Side-chain substitutions in a nanobody against a YlxR family protein

The target, a YlxR family protein from Actinomycetota, presents a site where acidic and basic side chains lie close to a small patch of cysteine, proline and threonine. A binder must cover that patch while compensating the charged groups for any water it displaces. All effects on binding described here, like the structures behind them, come from computation and have not been measured.

Target sequence: MSPERTCIGCRSTRHPDELLRVALIDRSLTIGAKAGGRGAWICPTEQCINSAEKRRALPRALRTEVPREAYEKLREAIISETVFSSDRSFVKR

Starting nanobody: QVQLQESGGGLVQAGGSLRLSCAASGSTVSSNYMTWYRQAPGKQREWVATMYSVSVKRYASSVEGRFTLSRDNAKNTVYLQMNSLKPEDTAVYYCNLKKNDDSYWGQGTQVTVSS

Residues are numbered sequentially along each chain. Each step modifies the incumbent, the best design so far.

Step 1 makes V54K/S55H in the binder's CDR2, where neither original residue has a steady target contact. The predicted effect on binding is strongly detrimental. The new side chains find no partner either, and binder R58 gains contact with target F84, so the contacts do not explain the loss.

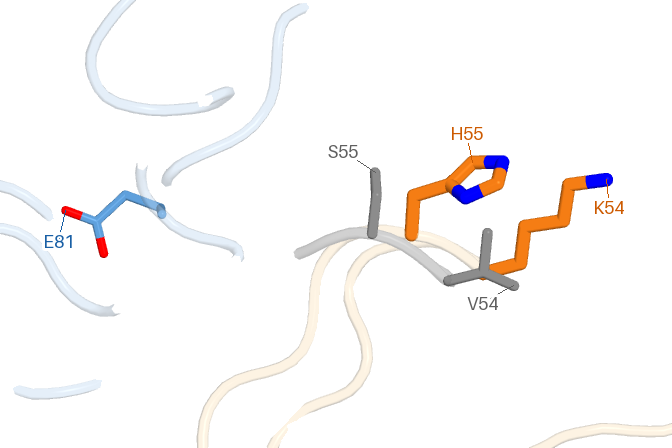
V54K/S55H near target E81, with old side chains in gray, new ones in orange and target residues in blue. Here and below, any dashes link polar atoms that lie close in one sampled model; the text follows the consensus of the predictions, so the two can differ.

Step 2 returns to the starting design with T35I/K98R. In CDR1, T35 hydrogen-bonds to target R14, while K98 in CDR3 grazes target T13 and R14. The model suggests that the pair leaves affinity far lower than before, and it yields no reliable complex. Isoleucine lacks the hydroxyl for that hydrogen bond, although either substitution could be responsible.

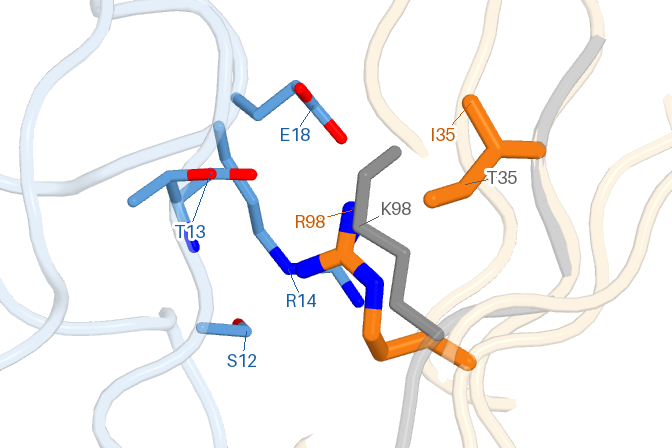
T35I/K98R overlaid on the incumbent's pose, with target S12, T13, R14 and E18.

Step 3, Y33W/T35V, replaces the same threonine along with CDR1 Y33, which rests against target R14, C43, T45 and C48 and hydrogen-bonds to T45. With both in place, the binder is predicted to fall far behind the incumbent. Its placement is uncertain. The missing hydroxyl at position 35 is again a suspect, as is the bulk of tryptophan.

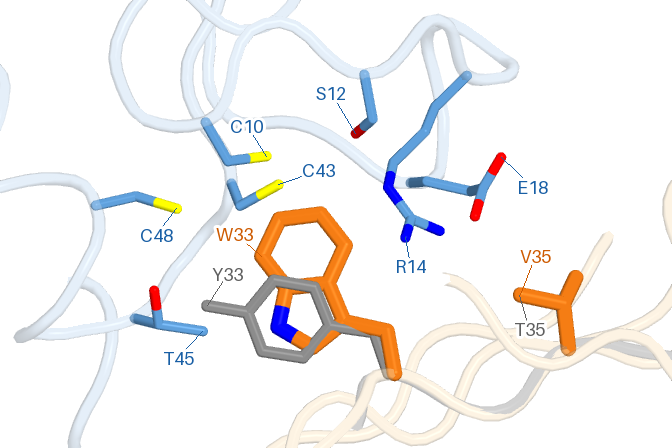
Y33W/T35V overlaid on the incumbent's pose, with target R14, C43, T45 and C48.

Step 4 combines S55R/K98R, replacing a serine without steady contacts and the lysine beside target T13 and R14. The computed effect is sharply unfavorable, and no dependable pose emerges. Both variants containing K98R fare badly, perhaps because a second guanidinium group sits poorly near target R14, but neither isolates it.

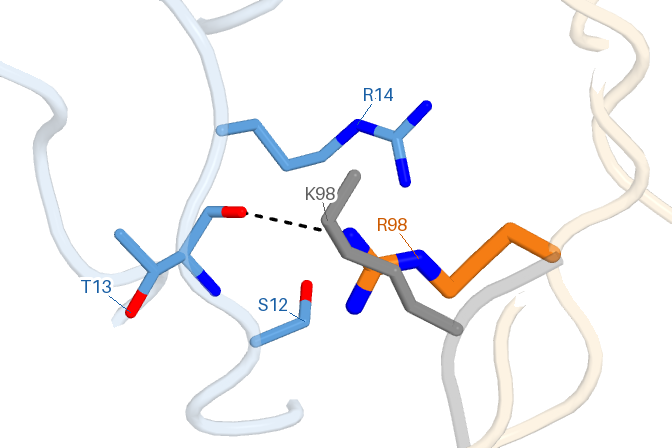
K98R with target S12, T13 and R14.

Step 5 changes that lightly touching lysine alone, as K98N. Modelled affinity ends up far lower, with no well-defined complex. The lysine evidently matters more than its sparse contacts suggest, possibly through its long, flexible chain.

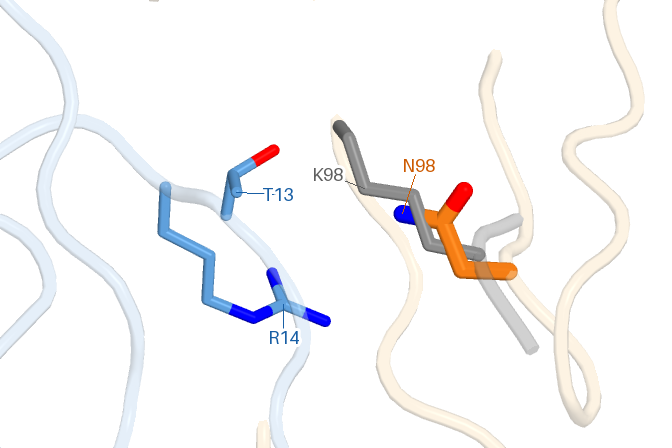
K98N overlaid on the incumbent's pose, with target T13 and R14.

Step 6 makes M34V/S55N at two binder positions that have no lasting contact with the target. The variant underperforms the incumbent by a wide predicted margin and cannot be placed reliably. Contacts offer no explanation, though position 34 usually faces the nanobody core, where valine might support CDR1 less well.

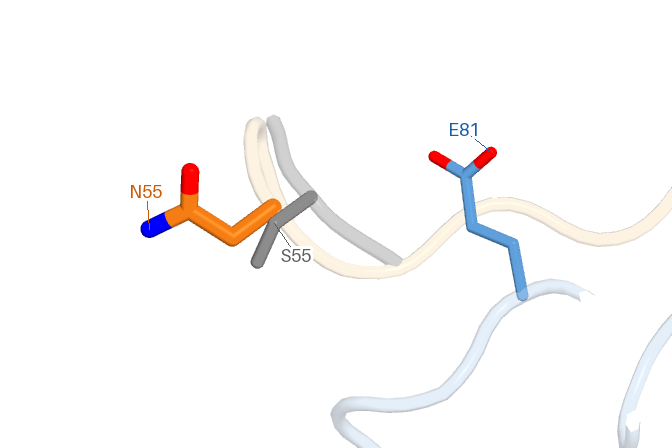
S55N near target E81.

Step 7 introduces T50K/Y52W in CDR2. T50 hydrogen-bonds to target E18, and Y52 lies across target R14, E18, C43, P44 and T45 while bonding to the E18 backbone. The expected effect on binding is severely detrimental, and the pose is unresolved. Lysine could in principle pair with the glutamate, but two larger side chains may overcrowd this spot.

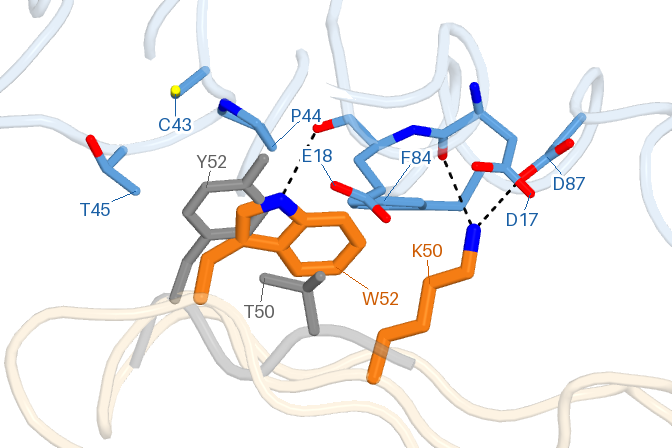
T50K/Y52W with target D17, E18, C43, P44 and T45.

Step 8, S55G/K98N, revisits the noncontacting serine and the lysine near target T13 and R14. The model again puts affinity far lower and settles on no arrangement. The result agrees with K98N alone, and glycine provides no rescue.

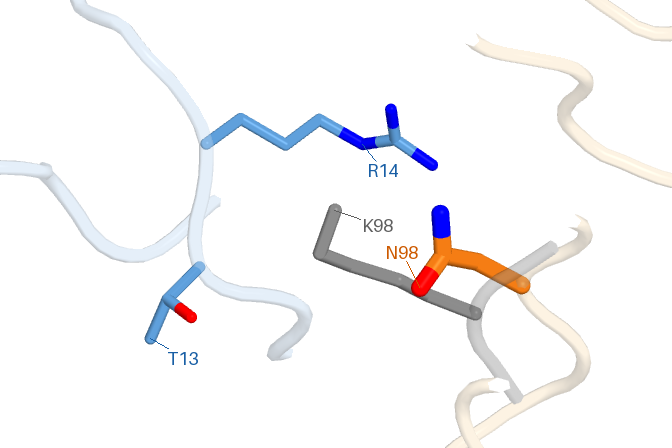
K98N superimposed on the incumbent's pose, beside target T13 and R14.

Step 9 makes D101P/S103K in CDR3, where neither residue steadily touches the target. With these in place, the binder is predicted to outperform the starting design and becomes the incumbent. Binder K103 brushes target E4 and T13, and binder N100 now rests on target R11. Proline may stiffen the loop, and the more positive charge may suit E4, but their contributions cannot be separated.

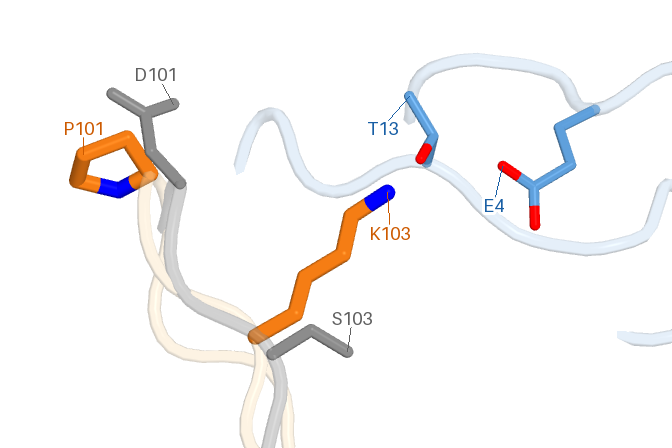
D101P/S103K with target E4 and T13.

Step 10, Y33P, removes the ring that contacts target R14, C43, T45 and C48, together with its hydrogen bond to T45. The predicted effect is favorable, and the substitution is kept. Proline only skims R14, but binder K98 now lies against that arginine. Removing the ring or constraining CDR1 may let neighboring residues fit better, outweighing the lost contacts.

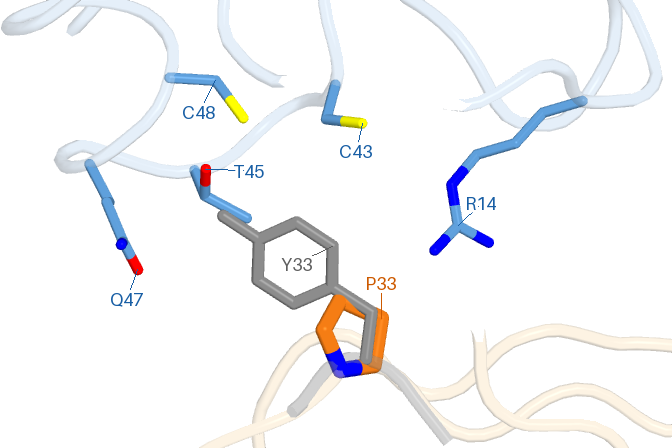
Y33P with target R14, C43, T45, Q47 and C48.

Step 11 makes Y52F/N100G, deleting the hydroxyl that bonds to the target E18 backbone and the side chain that meets target R11. The model suggests that affinity is higher than before, and both are carried forward. F52 retains all the tyrosine's packing partners, G100 lightly touches target C10, R11 and S12, and binder K103 forms a salt bridge with target E4. The hydroxyl appears dispensable, and glycine may help CDR3 reach E4, though neither substitution is tested alone.

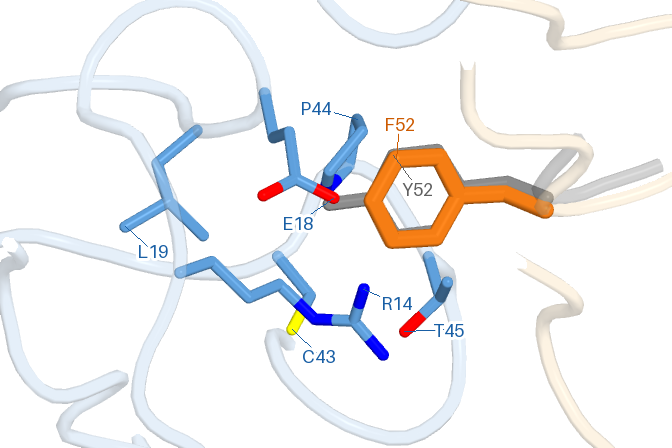
Y52F with target R14, E18, C43, P44 and T45.

Step 12 tests R58K/P101E. In the incumbent, CDR2 R58 bonds to the backbone of target D17 and E18, lies against P44 and forms a salt bridge with E81, while binder P101 grazes target C10 and R11. The variant trails the incumbent badly in the prediction. E101 gains a salt bridge with R11, but the pose shifts, K58 contacts only E18, and binder V56 leaves target I78. Lysine probably cannot reproduce arginine's several simultaneous bonds, and losing proline may add to the cost.

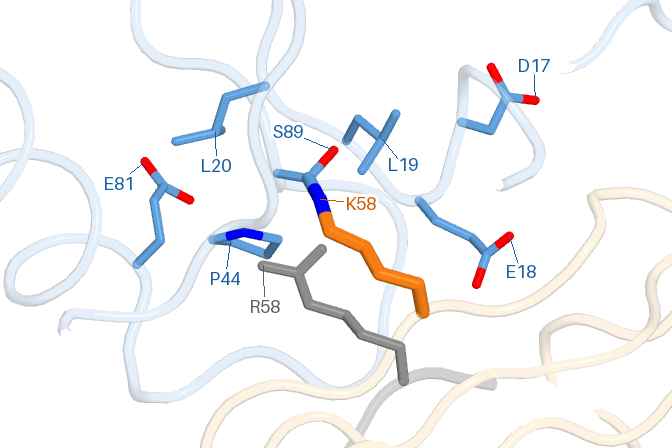
R58K with target D17, E18, P44 and E81.

Step 13, T50N/F52W, replaces the threonine bonded to target E18 and the ring spanning target R14, E18 and C43 to T45. The computed effect is strongly detrimental. Tryptophan keeps that packing and bonds to the E18 backbone, but N50 makes no hydrogen bond. Binder T35 loses its bond to R14, and binder R58 loses packing with E18 and P44, although it and V56 reach target F84. The larger residues plausibly displace their neighbors.

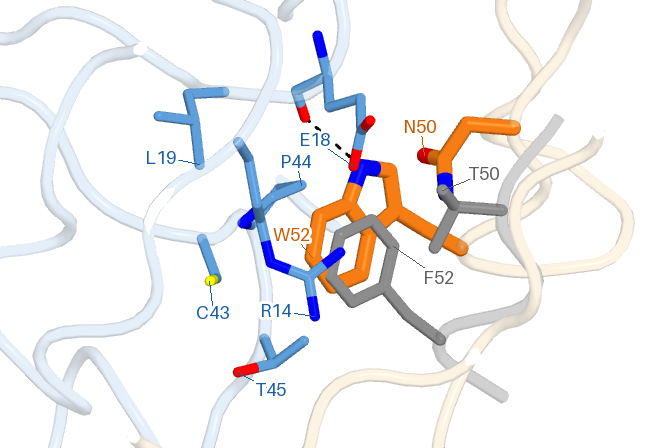
T50N/F52W with target R14, E18, C43, P44 and T45.

Step 14 makes F52V/K98D, changing the same ring and the lysine that now runs along target S12, T13 and R14, close to the arginine's like charge. Predicted affinity drops far below its previous level, with no trustworthy pose. Aspartate would relieve the repulsion, but both replacements are shorter and probably sacrifice packing.

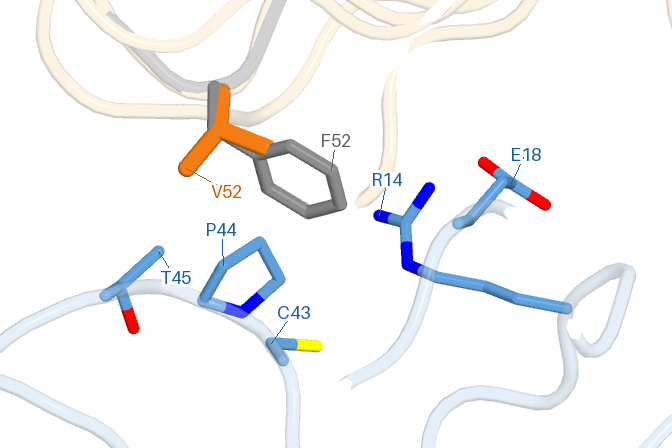
F52V overlaid on the incumbent's pose, with target R14, E18, C43, P44 and T45.

Step 15, F52P, alters only the ring over target R14, E18 and C43 to T45. With proline there, the binder is expected to underperform the incumbent greatly. No clear binding mode remains. Proline likely covers too little of the patch and may also distort CDR2.

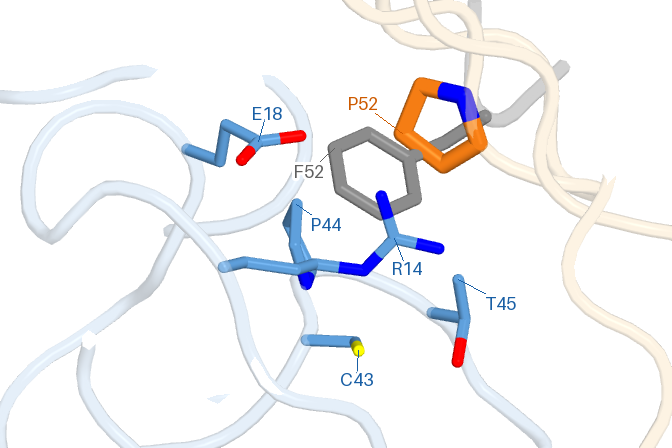
F52P overlaid on the incumbent's pose, with target R14, E18, C43, P44 and T45.

Step 16, F52Y/V56L, returns the hydroxyl to that ring and enlarges the CDR2 valine that touches target P44 and I78. The modelled effect is highly unfavorable, and the complex is poorly defined. Tyrosine served in earlier incumbents, so crowding by leucine is plausible, though the hydroxyl may also suit the present design less well.

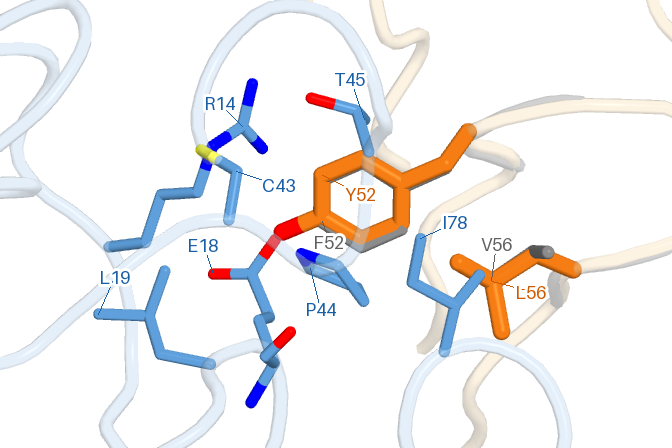
F52Y/V56L overlaid on the incumbent's pose, with target R14, E18, P44 and I78.

Step 17 pairs F52Y/K98N, at the same ring and the lysine along target S12 to R14. The model suggests that affinity is left far lower. Y52 regains its bond to the target E18 backbone but loses contact with R14. N98 bonds to target S12, both it and binder K103 bond to the target T13 backbone, and binder P33 meets R14. These gains do not explain the loss, which is consistent with the earlier cost of K98N alone.

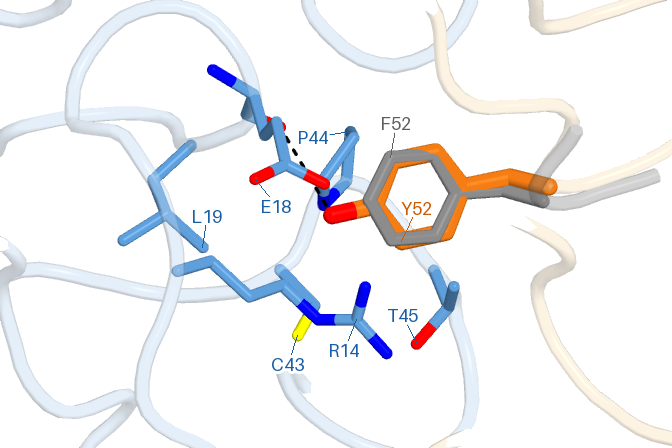
F52Y with target R14, E18, C43, P44 and T45.

Step 18 makes R58L/K98Y, replacing the arginine bonded to target D17, E18 and E81 and the lysine along target S12 to R14. This binder is predicted to fall well short of the incumbent and has no reliable placement. Leucine can make none of the arginine's polar bonds, and tyrosine may fit poorly where a slender chain lay.

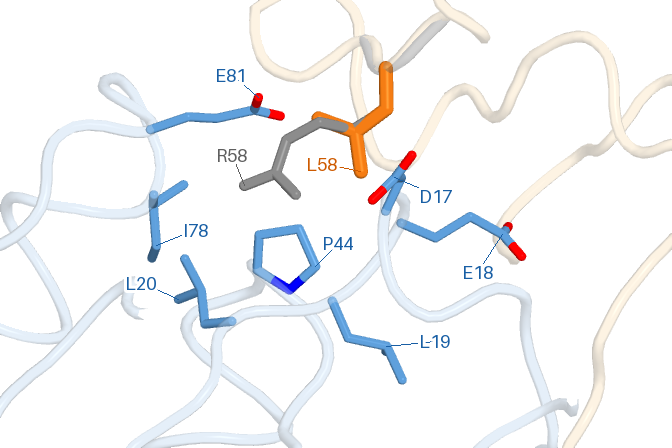
R58L overlaid on the incumbent's pose, with target D17, E18, P44 and E81.

The best design is that of step 11, carrying Y33P/Y52F/N100G/D101P/S103K. It is predicted to bind far better than the start, through a confidently modelled interface.

Final sequence: QVQLQESGGGLVQAGGSLRLSCAASGSTVSSNPMTWYRQAPGKQREWVATMFSVSVKRYASSVEGRFTLSRDNAKNTVYLQMNSLKPEDTAVYYCNLKKGPDKYWGQGTQVTVSS

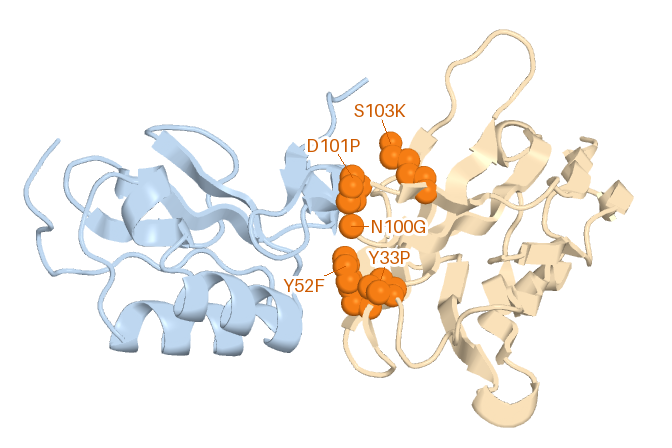
The final complex, with the target in pale blue, the binder in pale orange and side chains that differ from the start as orange spheres.

The predictions favor a phenyl ring at binder position 52, covering target R14, E18 and C43 to T45, with V56 against target P44 and I78. Small hydroxyl side chains at binder 35 and 50 bond to target R14 and E18, while framework W47 covers target H15, D17 and E18. Three long basic residues complete the interface: R58 for the target backbone and E81, K98 along target S12 to R14 despite the like charge, and K103 for target E4. Proline is favored at binder 33, and G100 and P101 belong to favorable pairs.

The predictions disfavor asparagine at binder 98 and proline at 52, each tested alone. Paired substitutions also argue against removing the hydroxyl at 35, enlarging 50, 52 or 56, and replacing S55 or R58. Against this target, an added hydrogen bond or salt bridge is not expected to compensate for disturbing the existing fit.